# Reading a minibinder interface on a cyanovirin-N domain protein

The target, a cyanovirin-N domain-containing protein from leotiomyceta: MQLIAQSLVVLGIAAFSSLANAQTVAFGQELQNDDQTNHWVTWVDGEKACPGQQVLDVLTETPCGQPFNLGEVEYEFSGCSGDNGAPTVLLDSSGLQIGGCSANANNKINCHDGNHDIIKHGTCTIVNGS

The starting minibinder, 91 residues long: SERDEAIEQILERLDELEEEVRELQSGGKKRSRAREALLIISIARTPSRFAANPEAPEARRERLFERLQKKFEKALKAVELVEKDAAEAAQ

The two are predicted to dock like this:
Amino acid sequence: MQLIAQSLVVLGIAAFSSLANAQTVAFGQELQNDDQTNHWVTWVDGEKACPGQQVLDVLTETPCGQPFNLGEVEYEFSGCSGDNGAPTVLLDSSGLQIGGCSANANNKINCHDGNHDIIKHGTCTIVNGS
Amino acid sequence: SERDEAIEQILERLDELEEEVRELQSGGKKRSRAREALLIISIARTPSRFAANPEAPEARRERLFERLQKKFEKALKAVELVEKDAAEAAQ
């Protein structure tokens, strides 16, 4: 049946497109950076965190309200509480919510070749934001 | 606009500062301070493109411009230290 065959192709394409369309942005902290402090850090989850990470401000500054690029795509964290400062919302360049963020158990990533180690704190899943 | 021009000038100056720091890089302890300055410059650039985005709300653009100015001042101070180290090494 054409719809079934097209659904199988769409499922195959949707599986690849699901990985490409529902990107995941990781966030955490980069340890003891070149200024001797820990920094918020973000990268594309599923890709190498180091050296692909975008380093943000120090942990004493909220990661919310500080836009960043991952590749050519612009994002901004939002929904940071005053308690811990972790984001709950991911925004695009216009301030539109395009995803939700959740914390998970910390996971240390050992970086090498002069890169600083990272502790992953959570992820934001990008959904069709329109 | 006045803010857009200021943002462009700051971005251009950050590029010049980065180039200067990379030219001043050498081995040893001067390299460590240069790496710190490059980190600070990189962080300063992050909000600047977004402050110029005409599709973003004005309040967001104003907030990001204020952050950019603050981070730019920090970058200037960090580069000053690199320049001082280079001048001392040349004596």

The site combines strands and loops. The binder's second helix runs from an acidic target loop at Asp34 and Asp35, across His39 and Leu56, to a patch around Pro67 and Phe68. Its third helix supplies positive charge: binder Arg60 and Arg63 pair with target Glu76, and binder Lys71 with target Asp57.

All structures here are computed, and each outcome comes from comparing predicted interfaces, with nothing measured.

## Along the second helix

The first candidate changes binder alanine 44, which has no steady target contact, to leucine. Incorporating this mutation is predicted to boost affinity, and the candidate becomes the current lead. Leu44 makes no steady contact either, while binder Pro57 gains packing against target Ser94 and binder Asn53 loses its hydrogen bond to the target backbone. The benefit may be indirect, perhaps through packing within the binder.

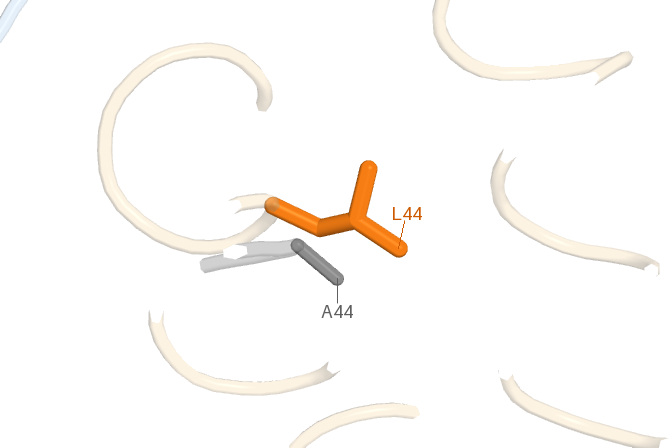
Alanine 44 to leucine, with the old side chain gray and the new one orange; target residues, blue in close-ups, are too distant to appear here. Each close-up shows one of several predicted models, with close polar atoms joined by dashes; the description keeps to bonds found in a majority of the models.

Next, binder glutamate 36, which rests against target Asp35, goes to tyrosine. The variant's predicted grip on the target loosens. Tyr36 touches target Asp34 and hydrogen-bonds to Asp35, while binder Leu39 leaves target Asn33. These contacts do not readily explain the decline.

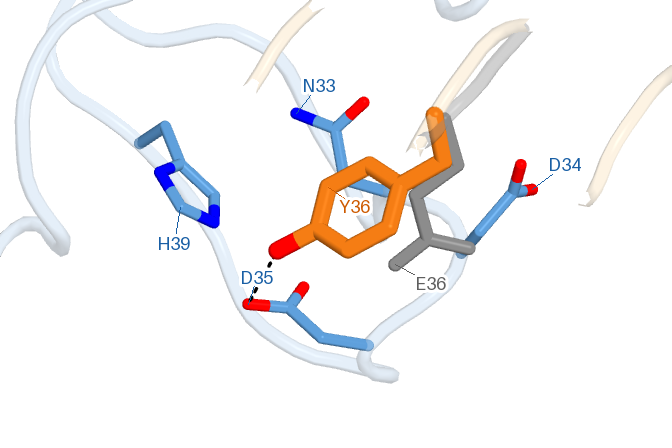
Glutamate 36 to tyrosine near target Asp34 and Asp35, with the old binder laid onto the new pose.

A combined candidate changes binder proline 47 to leucine, phenylalanine 50 to isoleucine, glutamate 55 to proline and lysine 71 to arginine. In the current lead, Pro47 touches target Pro67, Phe50 touches target Pro67 and Ser93, Glu55 has no steady partner, and Lys71 pairs with target Asp57. The set is expected to leave the binder holding on far less tightly. No reliable bound arrangement emerges, and no single mutation can be blamed.

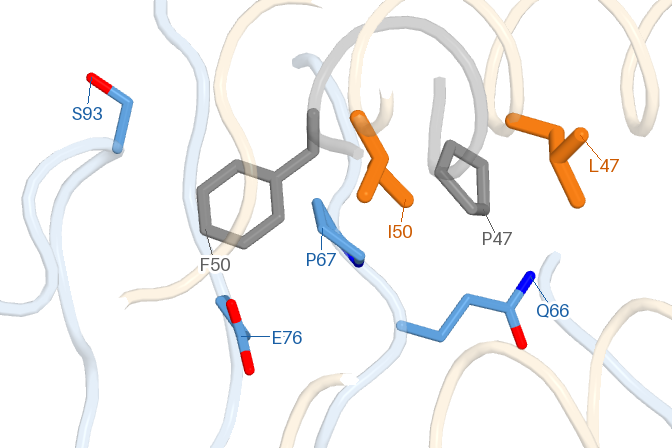
Phenylalanine 50 to isoleucine and proline 47 to leucine, laid onto the earlier pose near target Pro67 and Ser93.

Binder isoleucine 43, which lies against target Leu56, goes to proline. The modelled binder engages the target far less tightly than the current lead does, and its placement is uncertain. Proline lacks the backbone amide hydrogen that a helix uses, so it probably distorts this contact-bearing stretch.

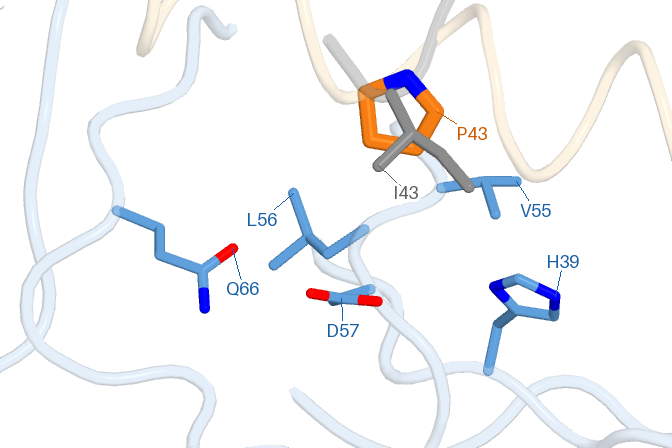
Isoleucine 43 to proline near target Val55, Leu56 and Asp57.

Another candidate changes the same isoleucine 43, beside target Leu56, to valine. Bearing this mutation, the binder has about the same predicted binding strength, and the current lead stays. Val43 touches target Leu56 and Asp57, though binder Thr46 loses target Phe68. Valine is also branched and nonpolar, which likely preserves the packing that matters.

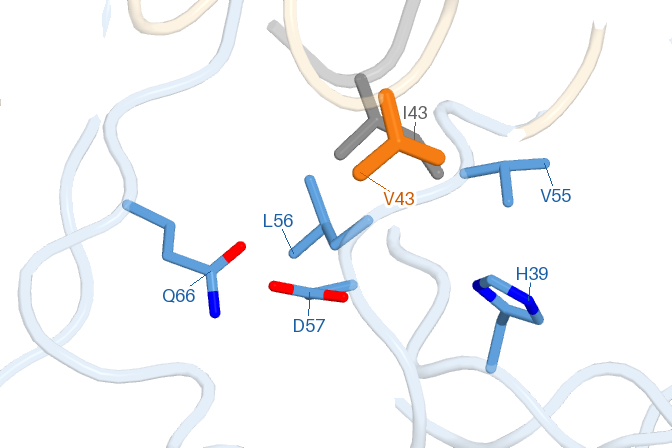
Isoleucine 43 to valine near target Leu56 and Asp57.

Binder serine 42, without a steady target partner, goes to threonine. In a word, the prediction is neutral, and the mutation is not kept. Binder Arg60 gains a hydrogen bond to the backbone of target Asp92, and binder Thr46 loses target Phe68. Thr42 itself finds no lasting contact, so its extra methyl group probably has little to do.

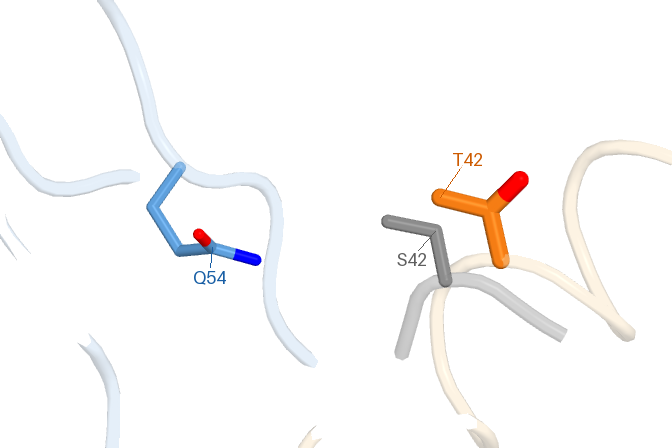
Serine 42 to threonine near target Gln54.

Binder arginine 35, which packs against target Asp34 and forms a salt bridge with it, goes to glutamine. Incorporating glutamine is predicted to leave affinity about level, so arginine stays. Gln35 keeps the packing without the charge pair, suggesting that this bridge adds little, as is common where water competes for charged groups.

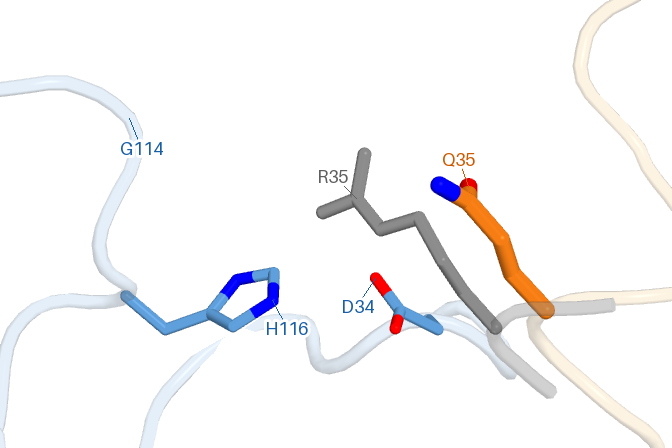
Arginine 35 to glutamine near target Asp34 and His116.

The next candidate changes binder isoleucine 43, the partner of target Leu56, to histidine. Its computed grip loosens sharply, and no dependable complex is found. A flat, polar ring is probably a poor substitute for a branched hydrocarbon against leucine.

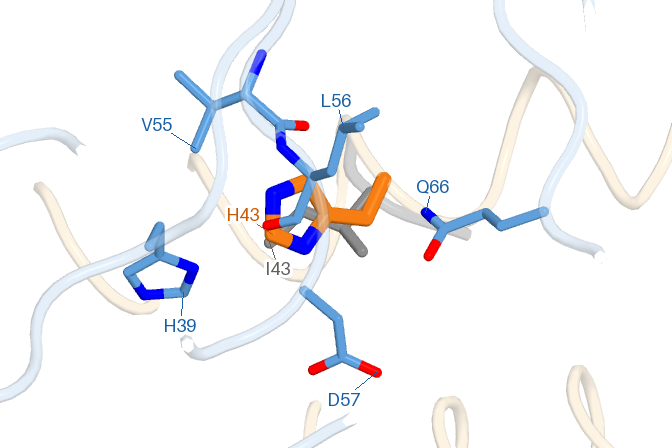
Isoleucine 43 to histidine near target Leu56 and Gln66.

## The Pro67 patch and its acidic neighbors

Binder proline 47, which touches target Pro67, now goes to leucine alone. The prediction is that this leaves the binder holding the target more tightly, and it joins Leu44 in the current lead. Leu47 meets target Gln66 and the binder shifts: its Ser32 reaches target Gln36, and its Arg35 trades target Asp34 for hydrogen bonds to target Gln36 and His116. Removing a helical proline may let the helix seat better. Evidently this mutation alone does not account for the earlier combination's result.

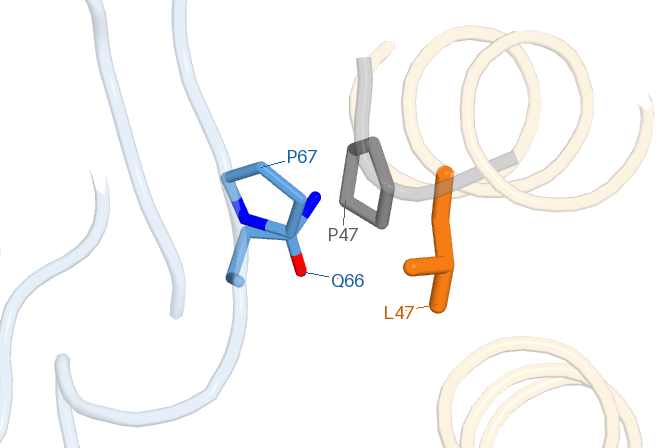
Proline 47 to leucine near target Gln66 and Pro67.

One candidate changes binder glutamate 36 to aspartate, isoleucine 43 to glutamine, leucine 47 to lysine and phenylalanine 50 to tyrosine. Glu36 now hydrogen-bonds to target His39, Ile43 touches target Leu56, Leu47 touches target Gln66, and Phe50 covers target Pro67, Phe68 and Glu74. This binder is predicted to engage far less tightly than the current lead. It cannot be placed with confidence, perhaps because so much of its nonpolar face turns polar at once.

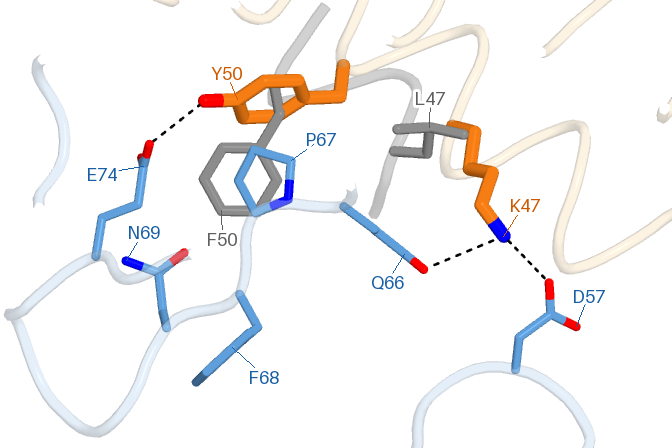
Phenylalanine 50 to tyrosine and leucine 47 to lysine near target Gln66, Pro67 and Phe68.

Another changes binder lysine 30 to arginine, and arginine 35, glutamate 36 and isoleucine 43 each to leucine. Lys30 has no steady contact, Arg35 hydrogen-bonds to target Gln36 and His116, Glu36 bonds to target His39, and Ile43 meets target Leu56. Bearing these mutations, the binder is expected to bind far less strongly. Its position is unresolved. Leucine side chains cannot supply those hydrogen bonds, but that possible cost cannot be separated from the change of shape at position 43.

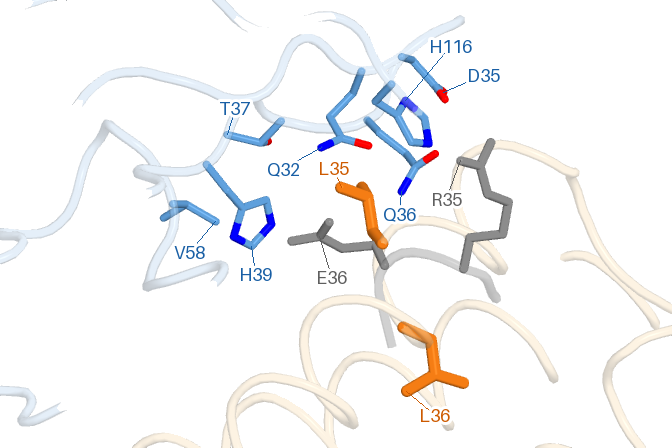
Arginine 35 and glutamate 36 to leucine, laid onto the earlier pose near target Gln36, His39 and His116.

Binder phenylalanine 50, lying over target Pro67, Phe68 and Glu74, goes to lysine. The one-word forecast is worse. Lys50 forms a salt bridge with target Glu74 and a hydrogen bond to Asn69, but loses target Phe68. Drawing a charge partly out of water beside this nonpolar patch may cost more than the new bonds repay.

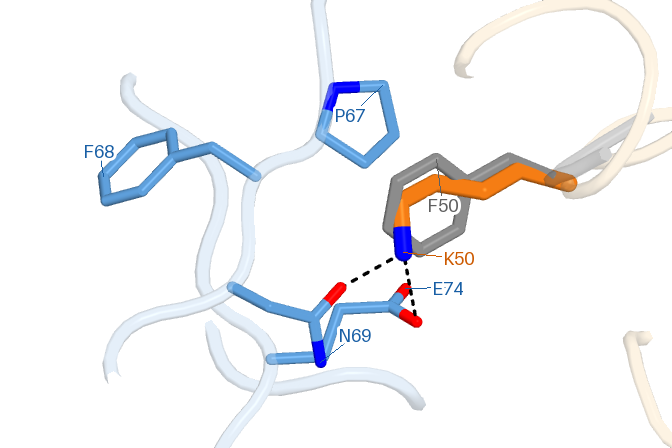
Phenylalanine 50 to lysine near target Phe68, Asn69 and Glu74.

On the third helix, binder lysine 71, salt-bridged to target Asp57 and Glu61, goes to tyrosine. Incorporating it is predicted to reduce affinity greatly. Tyr71 still touches both acids and hydrogen-bonds to Glu61, but is uncharged. The likely lesson is that this spot needs positive charge more than simple contact.

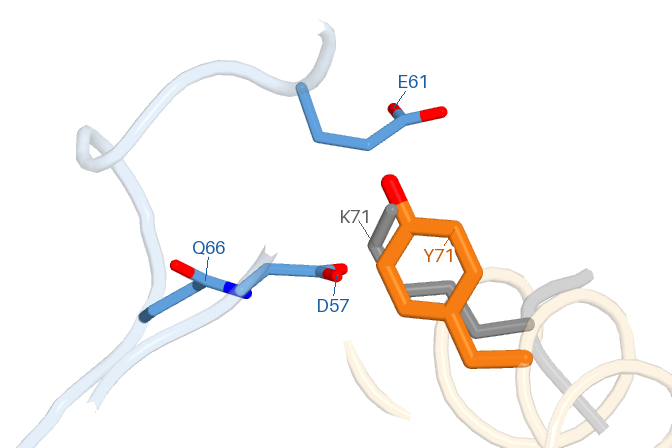
Lysine 71 to tyrosine near target Asp57 and Glu61.

Back at target Pro67, Phe68 and Glu74, binder phenylalanine 50 goes to tryptophan. The modelled grip loosens drastically. There is no trustworthy arrangement to inspect, but the larger ring system may not fit.

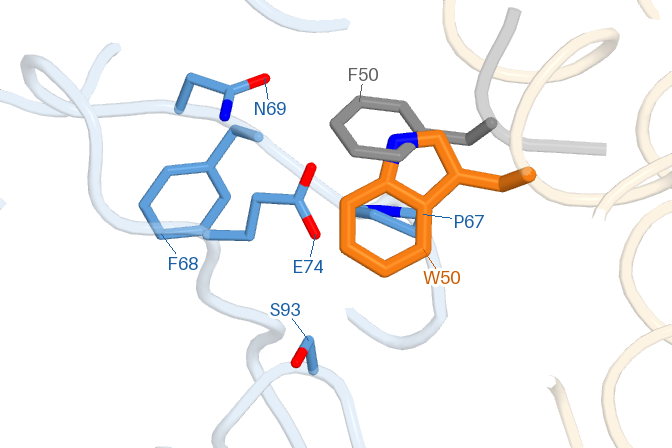
Phenylalanine 50 to tryptophan near target Pro67, Phe68 and Glu74.

## The Asp35 loop and His39

The next candidate changes binder arginine 35 to tyrosine, glutamate 36 to methionine, leucine 39 to phenylalanine and phenylalanine 50 to glutamine. Their target partners are, respectively, Gln36 and His116; His39; His39 and Val55; and Pro67, Phe68 and Glu74. The set is expected to leave binding about as tight, and it is not carried forward. Tyr35 lies on target Asp34 and Asp35, Met36 meets target Asp35, Thr37 and Val58, Phe39 extends to target Leu56 and Asp57, and Gln50 hydrogen-bonds to the backbone of target Pro67. New packing may offset the lost interactions.

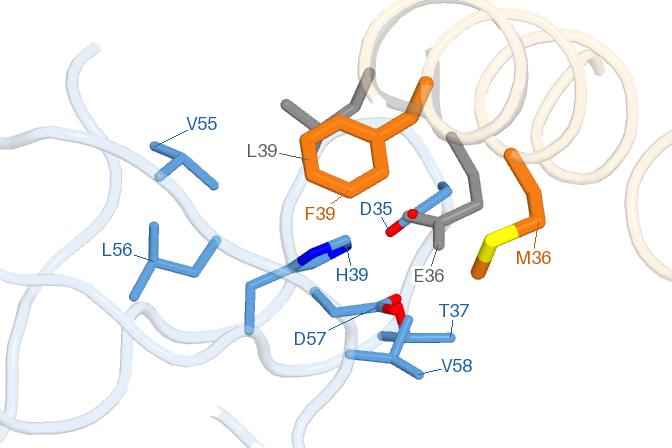
Leucine 39 to phenylalanine and glutamate 36 to methionine near target His39, Val55 and Val58.

Binder serine 32, which hydrogen-bonds to target Asp35 and touches target Gln36, goes to threonine. The computed binder engages far less tightly than the current lead. Thr32 only grazes target Asp34, and the binder shifts, losing the hydrogen bonds from its Arg35 and Glu36. The added methyl group may be enough to disturb a close fit against the loop.

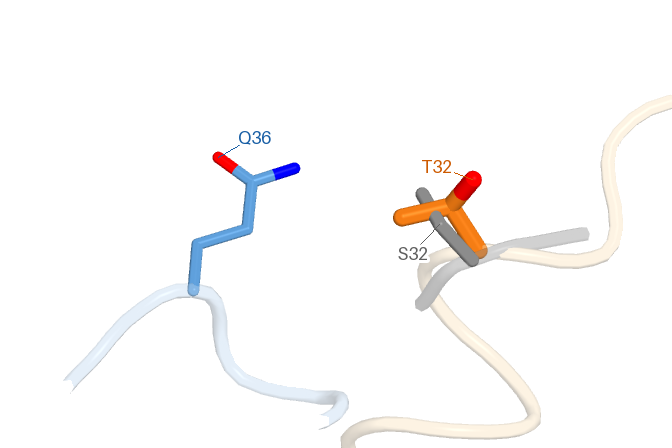
Serine 32 to threonine near target Gln36, with the old binder laid onto the new pose.

Binder leucine 39, nestled against target His39 and Val55, goes to tyrosine. Bearing this mutation, the binder is predicted to bind less strongly. Tyr39 keeps both partners, but binder Ser32 and Arg35 lose target Gln36, and Arg35 also loses target His116. The long, hydroxyl-tipped ring may unsettle this end of the helix.

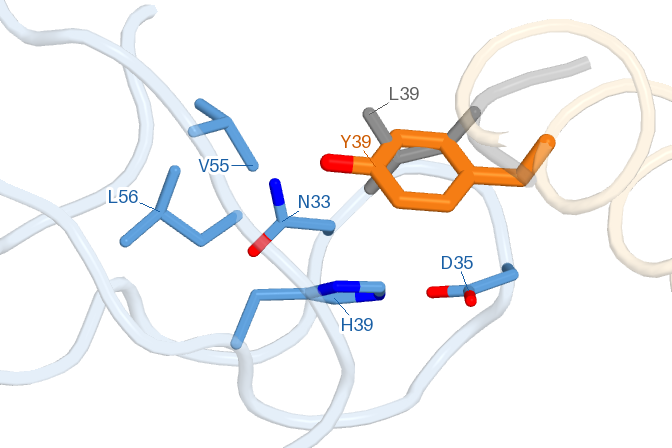
Leucine 39 to tyrosine near target His39 and Val55.

Binder glutamate 36, hydrogen-bonded to target His39, goes to arginine. Summed up in a word, the predicted result is worse. Arg36 pairs with target Asp57 and touches Val58 but gives up His39, while binder Arg35 loses its bond to target Gln36. Since Asp57 already pairs with binder Lys71, the new bridge may not repay those losses.

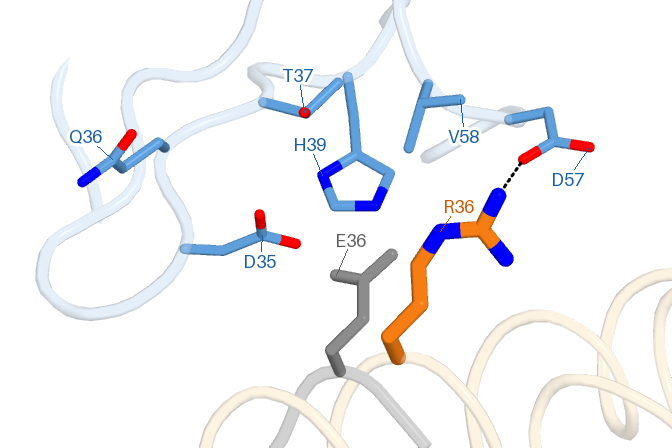
Glutamate 36 to arginine near target His39, Asp57 and Val58.

Another candidate changes binder arginine 22 to leucine, glutamate 36 to tyrosine, phenylalanine 50 to alanine and lysine 74 to arginine. Arg22, on the first helix, has no steady contact; Glu36 bonds to target His39; Phe50 covers target Pro67, Phe68 and Glu74; and Lys74 only brushes target Glu61. Incorporating the set is predicted to boost affinity greatly, making it the current lead.

Tyr36 packs among target Asp35, His39, Asp57 and Val58 and hydrogen-bonds to Asp57. Arg74 forms salt bridges with target Asp57 and Glu61, Ala50 retains target Pro67, and Leu22 stays off the interface. Broader packing and better charge matching are plausible causes, but no mutation can take the credit alone. Tyr36 by itself fared worse in an earlier lead, so its value may depend on the shifted pose or on its companions.

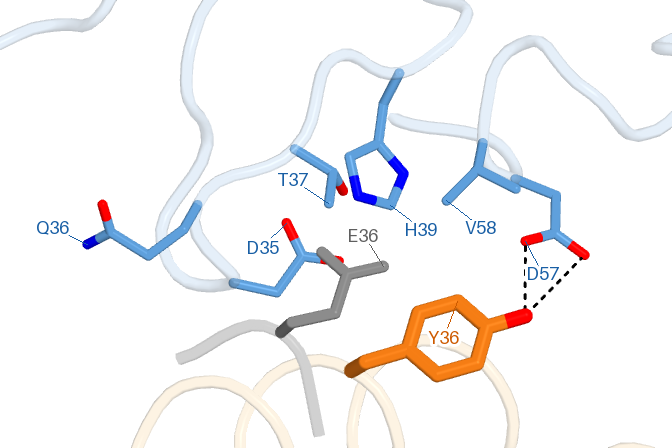
Glutamate 36 to tyrosine near target Asp35, His39, Asp57 and Val58.

## The whole interface

This candidate is the best overall, with a confidently modelled interface and far stronger predicted binding than the start. It carries the new residues Leu22, Tyr36, Leu44, Leu47, Ala50 and Arg74.

Its sequence: SERDEAIEQILERLDELEEEVLELQSGGKKRSRARYALLIISILRTLSRAAANPEAPEARRERLFERLQKKFERALKAVELVEKDAAEAAQ

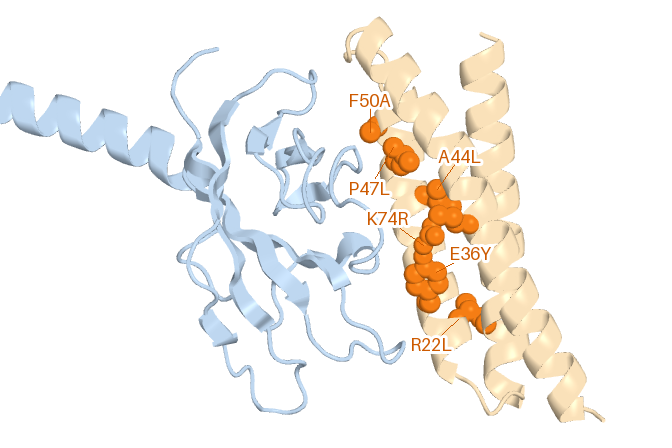
The final complex, with the target pale blue, the binder pale orange and side chains that differ from the start as orange spheres.

The predictions favor a second helix with a nonpolar middle: binder Leu39 against target His39 and Val55, isoleucine or valine at 43 against target Leu56, and leucine rather than proline at 47 near target Pro67. Leucine at 44 helps without a steady contact. Toward the ends, they favor serine at 32 beside the acidic loop and, within the final combination, tyrosine at 36 and alanine at 50. Binder position 35 appears more forgiving.

On the third helix, they favor positive side chains facing the target's acids, with Lys71 and Arg74 at target Asp57 and Glu61. Binder Arg60 and Arg63 also pair with target Glu76, though neither is varied here.

They argue against proline or histidine at binder position 43, threonine at 32, arginine at 36, tyrosine at 39 or 71, and lysine or tryptophan at 50. Several of these add a hydrogen bond or salt bridge, so weigh each new contact against the packing, charge and helix placement it displaces.